# Substitutions in a minibinder against a transposase IS200-like protein

The target was a transposase IS200-like domain-containing protein from Actinomycetota.

Target sequence: MQCRGTRKSVFSVKYHVIWCPKYRRDVLGGPIRTGLEQIVGDVVAEFGGMVIERDTMPGHAHLLVELPPQVAVSQLVRIMKGRSSRLLRQEFAHLARMKCLWSPSWFVSTVGGASLGVVRRYVADQKFAAVRHEKAA

Starting minibinder sequence: MEELFKKIDRYIKKLKSNDISPEDQIEINNIANESFQLLEEGKLSEEDSRKLKRMAIALIVAFIQYFSQ

Backbone model:
Amino acid sequence: MQCRGTRKSVFSVKYHVIWCPKYRRDVLGGPIRTGLEQIVGDVVAEFGGMVIERDTMPGHAHLLVELPPQVAVSQLVRIMKGRSSRLLRQEFAHLARMKCLWSPSWFVSTVGGASLGVVRRYVADQKFAAVRHEKAA
Amino acid sequence: MEELFKKIDRYIKKLKSNDISPEDQIEINNIANESFQLLEEGKLSEEDSRKLKRMAIALIVAFIQYFSQ
């Protein structure tokens, strides 16, 4: 019997991803911005994705990324935040003095065509101290 | 469009004053997602697109910061 052709589905999903340094610190400028954008590009490539747009401001990062459908965007974000925190804190002393580089919360929105089932993903830090600060008991 | 901009501005103020109910959180997510959908559709004037992108990102940043207190 012979090969009956490949049955691979080829499609991808685009995401807007936004995240911020902890404590509202405006640290993502200059060489730090350059380093962050390089790390983000490397991680996206490891996941088989493509960076469509990056817009890094001192106080937040915005990524428009295309990922294979089997890739969990939450895992991409976790690796980007973890690796960038480790590598940038090794390179830049003032980042090393921060207890945390990144806010634990982040935002994601899917971007699609006409058949888009809008699945907005809010990543509330369910275990985060902000919830503890709000609760009455 | 003007109603959407006013709504975004209202929620940014509520976030910064720590005046957000669980229902408000759902609505903020809806507004943010609707804003990016409108931007992707490409049917807005150039002026409205720039203003919406700026305001939507400001809303989202305020939202992230609200959870990071």
């Amino acid at each position: 019997m012979q090969c009956r052709g490949t049955r691979k589905s080829v499609f991808s999903v685009k995401y807007h991803v936004i995240w911020c340094p902890k404590y509202r610190r405006d640290v993502l400028g200059g060489p730090i911005r350059t380093g962050l954008e390089q790390i983000v590009g490397d991680v996206v490539a490891e996941f088989g994705g493509m960076v469509i747009e990056r817009d890094t401001m001192p106080g937040h990062a915005h990524l428009l990324v295309e990922l294979p459908p089997q890739v969990a965007v939450s895992q991409l974000v976790r690796i980007m935040k973890g690796r960038s925190s480790r590598l940038l804190r090794q390179e830049f002393a003032h980042l090393a003095r921060m207890k945390c580089l990144w806010s634990p919360s982040w935002f994601v929105s899917t971007v699609g065509g006409a058949s888009l089932g809008v699945v907005r993903r809010y990543v509330a830090d369910q275990k985060f101290a902000a919830v503890r600060h709000e609760k009455a008991a | 469009m003007e109603e959407l901009f006013k709504k975004i501005d209202r929620y940014i103020k509520k976030l910064k004053s720590n005046d957000i109910s669980p229902e408000d959180q759902i609505e903020i997510n809806n507004i943010a997602n609707e804003s990016f959908q409108l931007l992707e559709e490409g049917k807005l004037s150039e002026e409205d697109s720039r203003k919406l992108k700026r305001m939507a990102i400001a809303l989202i940043v305020a939202f992230i910061q609200y959870f990071s207190q």

Every structure and every effect on binding described here was predicted by computation, and none was measured.

## N to S at position 33

Substituting N to S at position 33 was predicted to be neutral. In the binder's second helix, N33 had hydrogen-bonded to target S109 and rested against R120, whereas serine bonded to target R121. Binder F63 gained contact with target V123, but binder F36 lost target F107. These exchanges may have balanced out, and the starting design remained the incumbent.

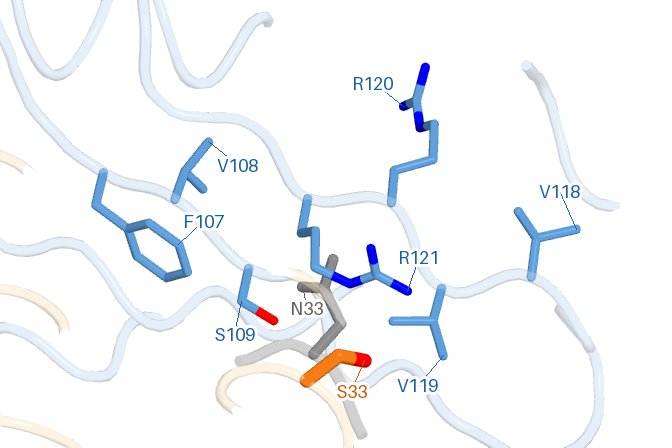
N to S at position 33, with the old side chain in gray, the new one in orange and target residues, including S109, R120 and R121, in blue. Only one of the repeated predictions is pictured each time, with dashes for its possible hydrogen bonds; some don't hold up in repeat predictions, and the text doesn't count them.

## I to A at position 60

The substitution I to A at position 60, in the third helix, was predicted to boost binding. Isoleucine had touched target strand residues I18 and F107, while alanine reached only F107. Elsewhere, binder F36 gained target S109, binder I57 gained target I18, and binder E40 formed a salt bridge with target K14, although binder Q65 lost its hydrogen bond to target R24. The smaller side chain probably let both helices settle against the strands. This candidate became the incumbent.

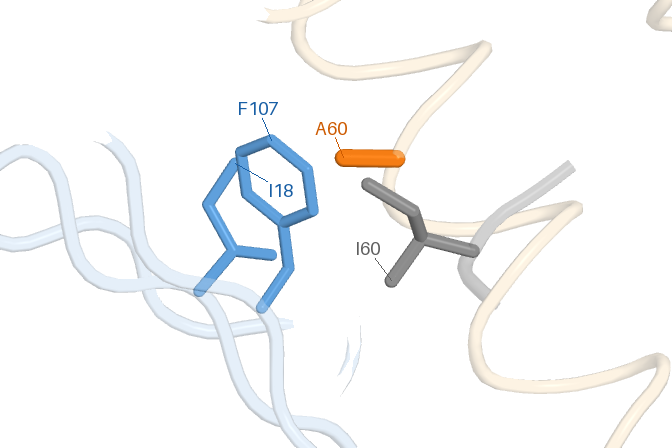
I to A at position 60, beside target I18 and F107.

## Q to E at position 69

Changing Q to E at position 69 had no appreciable predicted effect. The binder's terminal glutamine had only grazed target R24, and glutamate made no consistent contact. The chain end may have been too mobile to exploit the opposite charge nearby. Glutamine was retained.

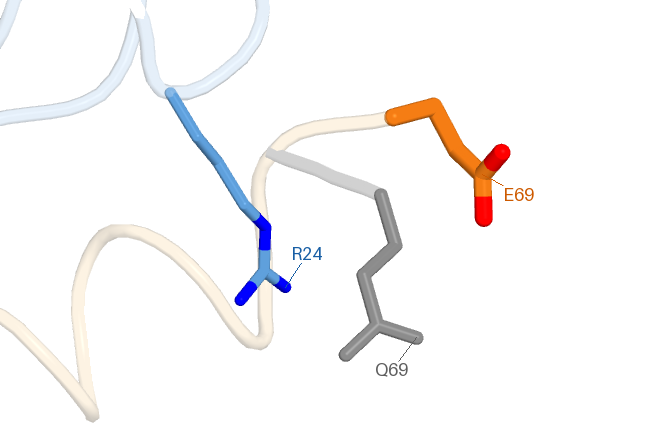
Q to E at position 69, with target R24.

## N to H at position 33

The predicted effect of N to H at position 33 was negative. The incumbent's asparagine hydrogen-bonded to target S109, whereas histidine bonded to the backbone of target T110. In this setting, the new bond was apparently a poor replacement for the old one, and the candidate was set aside.

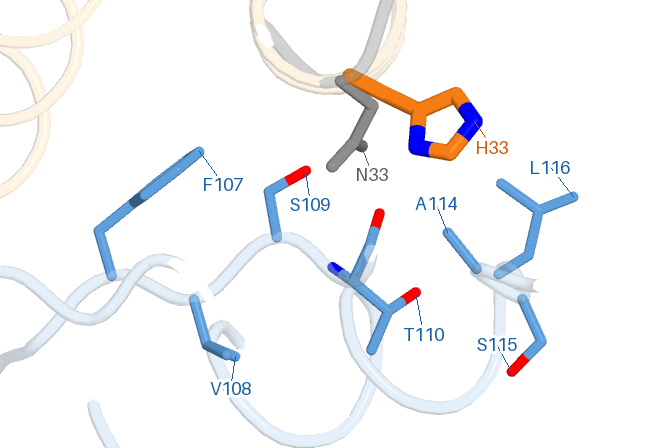
N to H at position 33, near target S109, T110, S115 and L116.

## A to W at position 32

A to W at position 32, in the second helix, was predicted to diminish binding greatly. Tryptophan lay against target F107, as alanine had, but the binder shifted. Binder N29 and N33 picked up target R120, while binder F36 lost target I18. The bulky indole probably wedged the helix out of its close hydrophobic fit. The incumbent kept alanine.

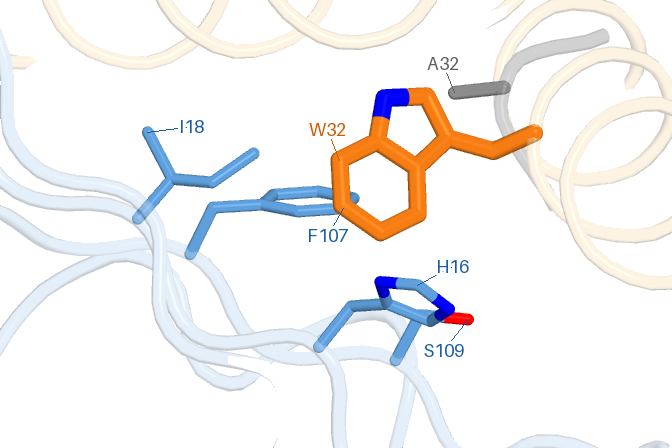
A to W at position 32, with target H16, I18, F107 and S109.

## I to F at position 64

The candidate carrying I to F at position 64 had a strongly negative predicted effect on binding. From the third helix, isoleucine had nestled among target I18, C20, S105, W106 and F107. With phenylalanine, the binder could not be placed reliably, so no new contacts could be read. A rigid aromatic ring may have been too large for this mostly nonpolar site. The incumbent stood.

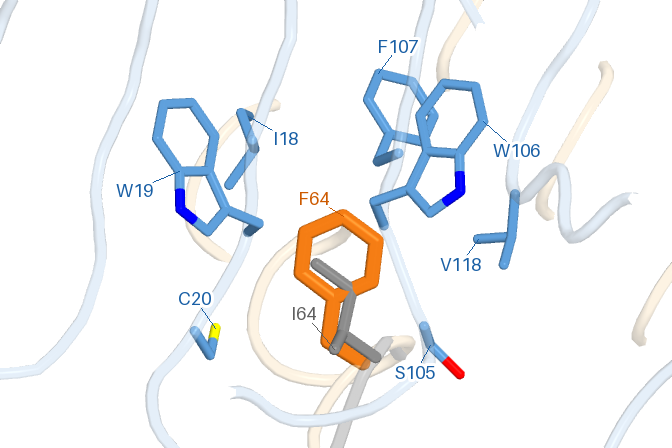
I to F at position 64, among target I18, C20, S105, W106 and F107.

## V to L at position 61

Substituting V to L at position 61 was predicted to be deleterious. This third-helix valine had touched target C20 and H60. Leucine kept H60 and reached target I18 and R24, but both it and binder I64 were parted from C20. The longer side chain seems to have disturbed its neighbor's fit, and it was not adopted.

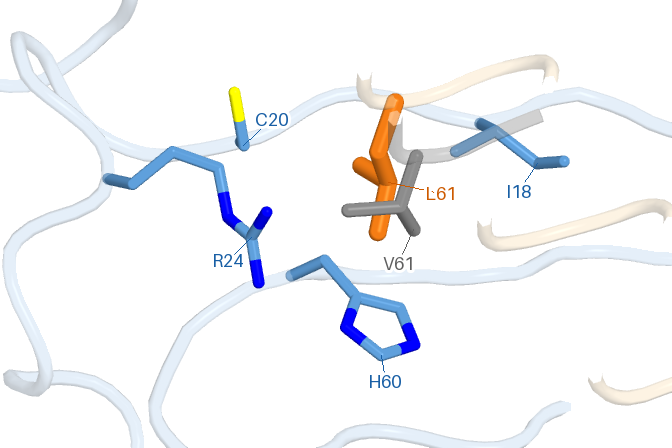
V to L at position 61, with target I18, C20, R24 and H60.

## N to H at position 29

N to H at position 29, in the second helix, was predicted to diminish binding. Asparagine had only brushed target F107; histidine pressed against it, and the binder moved. Binder I28, N33 and A60 gained contacts, but binder F36 lost target F107 and binder S68 lost its hydrogen bond to target S103. The ring may have displaced better interactions than it supplied. Asparagine stayed.

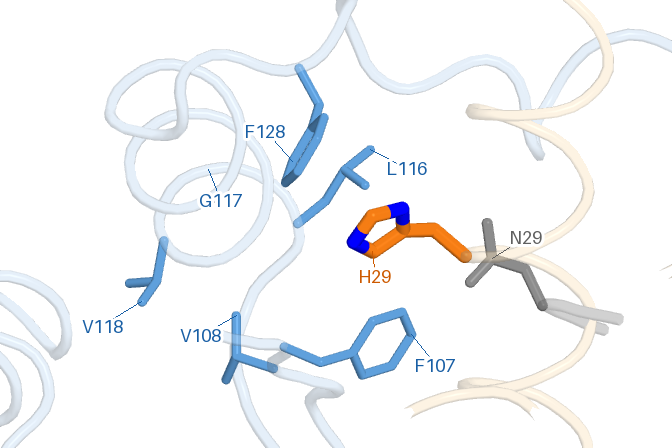
N to H at position 29, near target F107, L116 and V118.

## I to Q at position 64

For I to Q at position 64, the predicted effect was negative. Glutamine still touched target C20 and W106 and hydrogen-bonded to the backbone of target I18, while its own backbone bonded to target S105. However, isoleucine's packing against I18, S105 and F107 was gone, and polar bonds apparently could not replace it. Together with the phenylalanine result, this suggested that both shape and hydrophobicity mattered here. Isoleucine was kept.

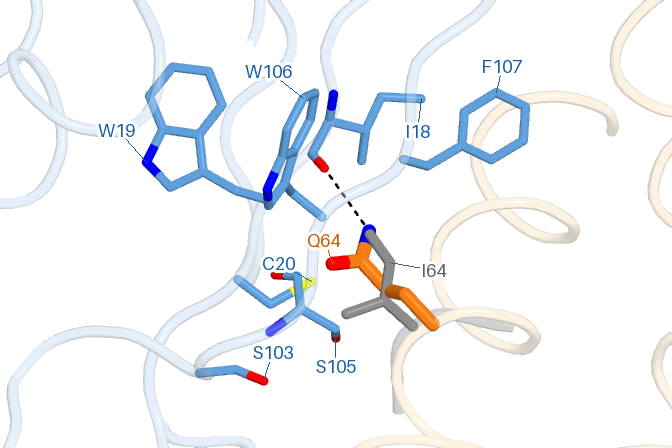
I to Q at position 64, among target I18, C20, S105, W106 and F107.

## A to K at position 60

The substitution A to K at position 60 was predicted to be severely deleterious. Alanine had sat against target F107, whereas the lysine candidate yielded no dependable binding arrangement. A long, charged side chain was probably hard to bury there, consistent with the earlier preference for alanine over isoleucine. The incumbent was unchanged.

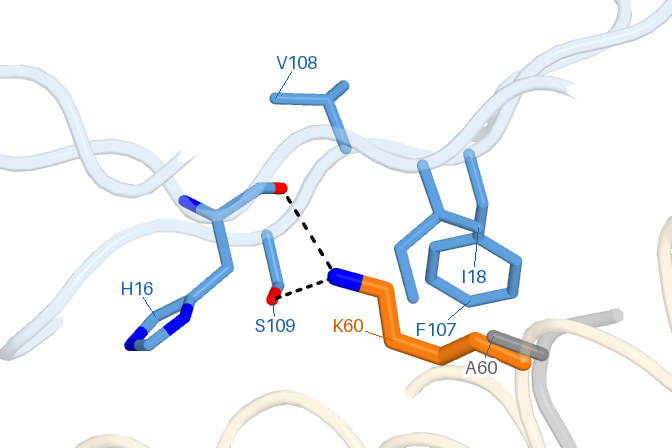
A to K at position 60, with target H16, I18 and F107.

## E to F at position 40

Changing E to F at position 40, in the second helix, was predicted to diminish binding. Glutamate had formed a salt bridge with target K14, hydrogen-bonded to H16 and touched V111. Phenylalanine lay against target K14, V111 and G112 but could make neither polar interaction. This patch appeared to reward complementary charge more than added nonpolar surface, and glutamate remained.

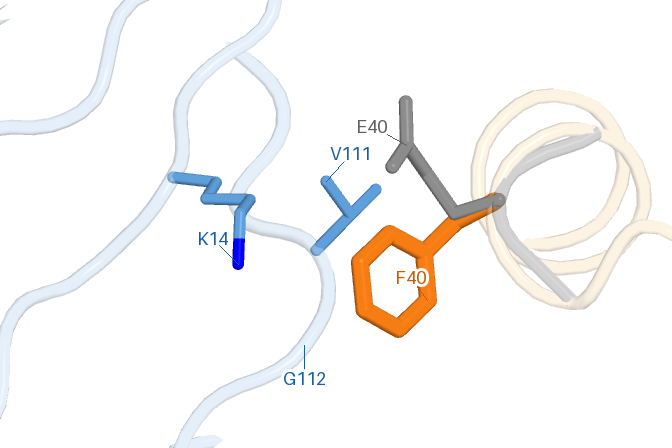
E to F at position 40, with the old binder laid onto the new pose beside target K14, V111 and G112.

## S to D at position 68

S to D at position 68, at the end of the third helix, was predicted to be beneficial. Serine had hydrogen-bonded to S103 in a target loop. Aspartate kept that bond, added bonds to the side chain and backbone of target S105, and rested against P104 and S105. Binder A60 also gained target I18. A carboxylate can accept hydrogen bonds from hydroxyls and backbone amides alike, which probably suited this serine-rich loop. The candidate, carrying A60 and D68, became the incumbent.

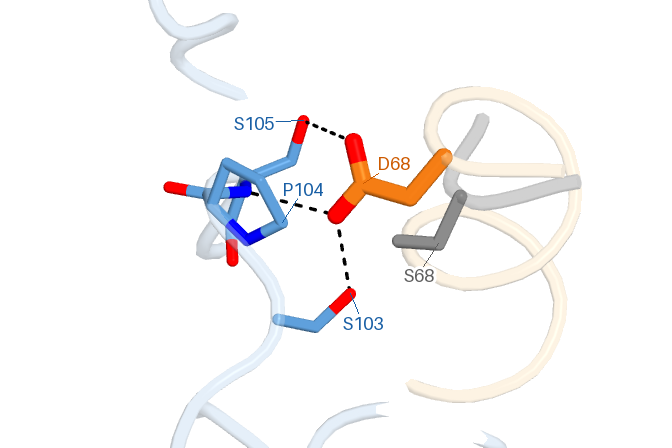
S to D at position 68, beside target S103, P104 and S105.

## N to H at position 29, alongside D68

On the new incumbent, N to H at position 29 was predicted to diminish binding sharply. Here asparagine hydrogen-bonded to the backbone of target V118, while histidine leaned on target F107 and Y122 and again shifted the binder. Binder F63 and D68 gained contacts, but binder F36 lost target F107 and binder E40 lost its bond to target H16. Both H29 candidates thus separated F36 from F107, suggesting competition for that ring. The substitution was discarded.

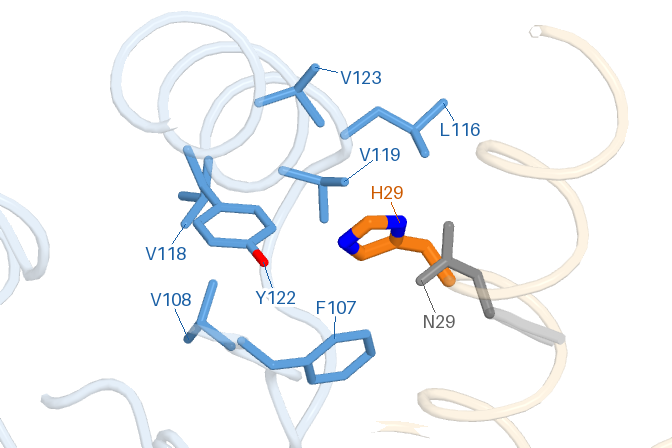
N to H at position 29, near target F107, V118 and Y122.

## Q to H at position 65

Substituting Q to H at position 65, in the third helix, was predicted to be neutral. Histidine lay against target loop residue R24 just as glutamine had, so either polar side chain seemed adequate for this contact. The incumbent was retained.

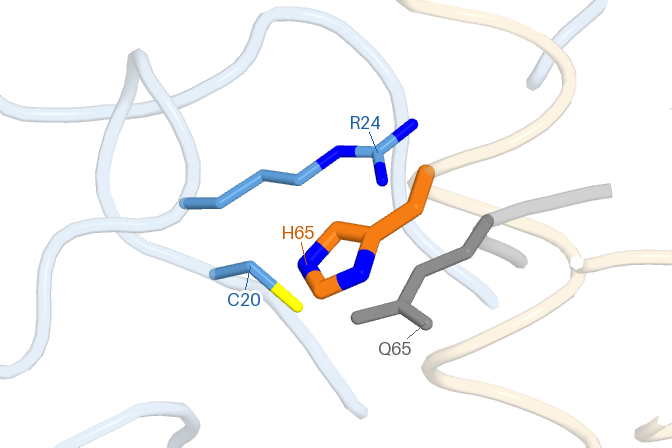
Q to H at position 65, with target C20 and R24.

## Q to E at position 65

The predicted effect of Q to E at position 65 was negative. Glutamate preserved the contact with target R24 and added a salt bridge to it, so the contacts did not explain the result. An attractive charge pair was no guarantee of a predicted gain, and glutamine stayed.

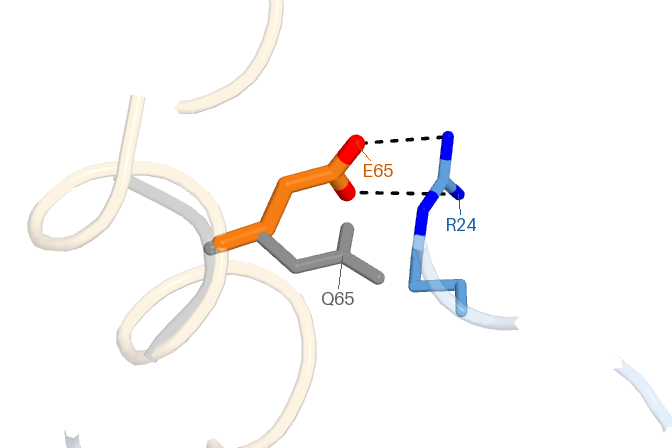
Q to E at position 65, with the old binder laid onto the new pose beside target R24.

## N to H at position 33, alongside D68

With D68 present, N to H at position 33 was predicted to leave binding about the same. Asparagine had bonded to target S109 and the L116 backbone and touched S115. Histidine bonded to target S109 and the T110 backbone, while binder E40 lost its bond to target H16. Unlike the earlier H33 candidate, this one preserved the S109 bond, perhaps explaining the milder outcome, although serine had done without it in the starting design. The incumbent stood.

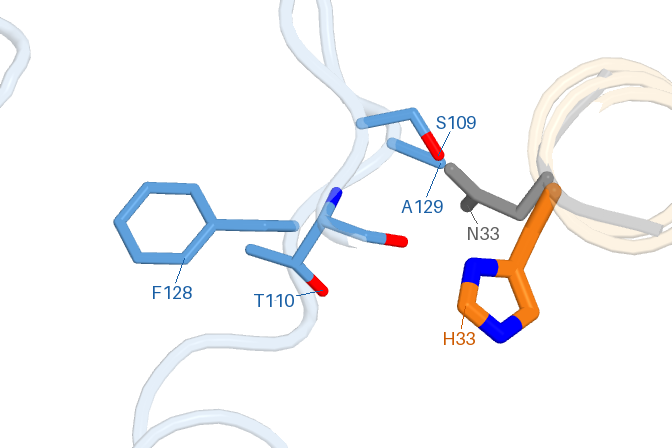
N to H at position 33, with target S109, T110, F128 and A129.

## D to N at position 68

D to N at position 68 was predicted to be deleterious. Asparagine still hydrogen-bonded to target S103 and S105 but lost the S105 backbone bond and the close fit against P104 and S105. Binder A60 also lost target I18. Because the two side chains are nearly equal in size, the comparison pointed to the carboxylate as the source of aspartate's advantage. Aspartate was kept.

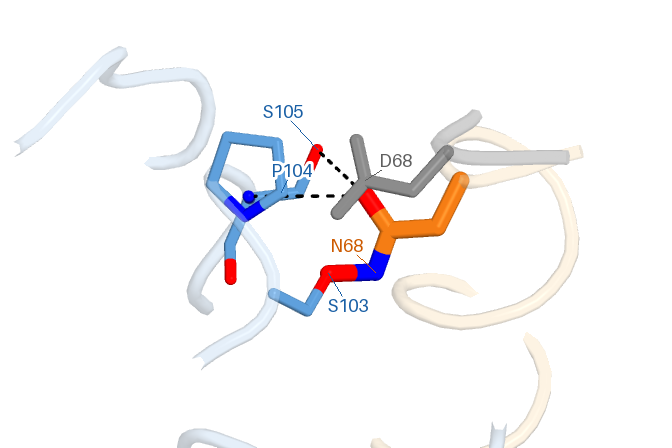
D to N at position 68, beside target S103, P104 and S105.

## Q to N at position 37

Changing Q to N at position 37, in the second helix, had a neutral predicted effect. Glutamine had only skimmed target V111 and G112, and asparagine lightly touched V111. Neither appeared to contribute much, and the substitution was not carried forward.

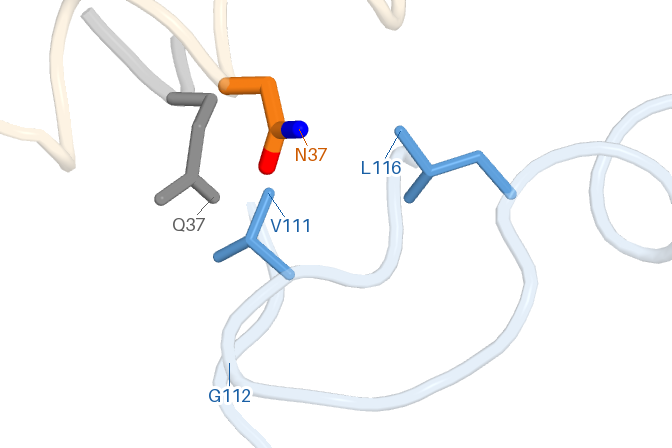
Q to N at position 37, near target V111, G112 and L116.

## The final design: I to A at position 60 and S to D at position 68

The best design was the last incumbent, which combined these two substitutions and was predicted to bind far better than the starting minibinder.

Final sequence: MEELFKKIDRYIKKLKSNDISPEDQIEINNIANESFQLLEEGKLSEEDSRKLKRMAIALAVAFIQYFDQ

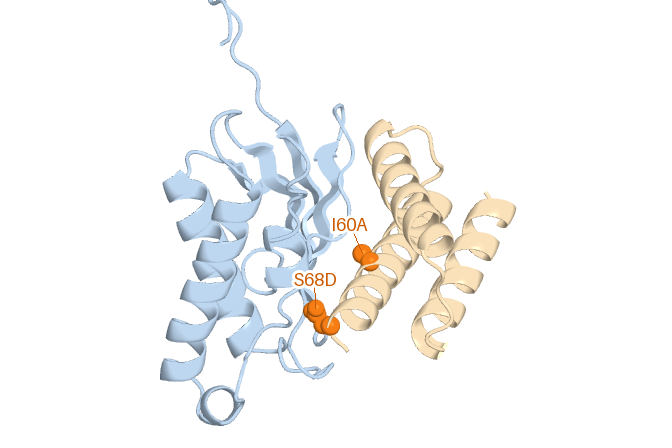
The whole final complex, with the target in pale blue, the binder in pale orange and the substituted side chains, A60 and D68, as orange spheres.

## What the target wants from a binder

The predictions favored two helices seated closely against the target's strands around I18 and F107. Binder A32, F36, I57, A60, V61 and I64 formed this hydrophobic core. Of the residues tried, small alanine was preferred at positions 32 and 60, valine at 61 and isoleucine at 64. F36 and I57 were never substituted, so their roles were inferred from contacts alone.

Around the core, the predictions favored carboxylates at position 68, facing the target's S103 to S105 loop, and at position 40, facing target K14 and H16. Binder K53, also never varied, paired with target E53 and D55. Asparagine suited position 29, while position 33 tolerated other polar residues depending on context. The conservative substitutions at positions 37 and 69 made little difference.

The predictions argued most strongly against bulk or charge in the core, as with tryptophan at 32, lysine at 60 or phenylalanine at 64, and against histidine at 29. They also disfavored leucine at 61, glutamine at 64, glutamate at 65 and the loss of the carboxylate at 40 or 68. Overall, they favored a compact nonpolar core flanked by well-placed polar anchors.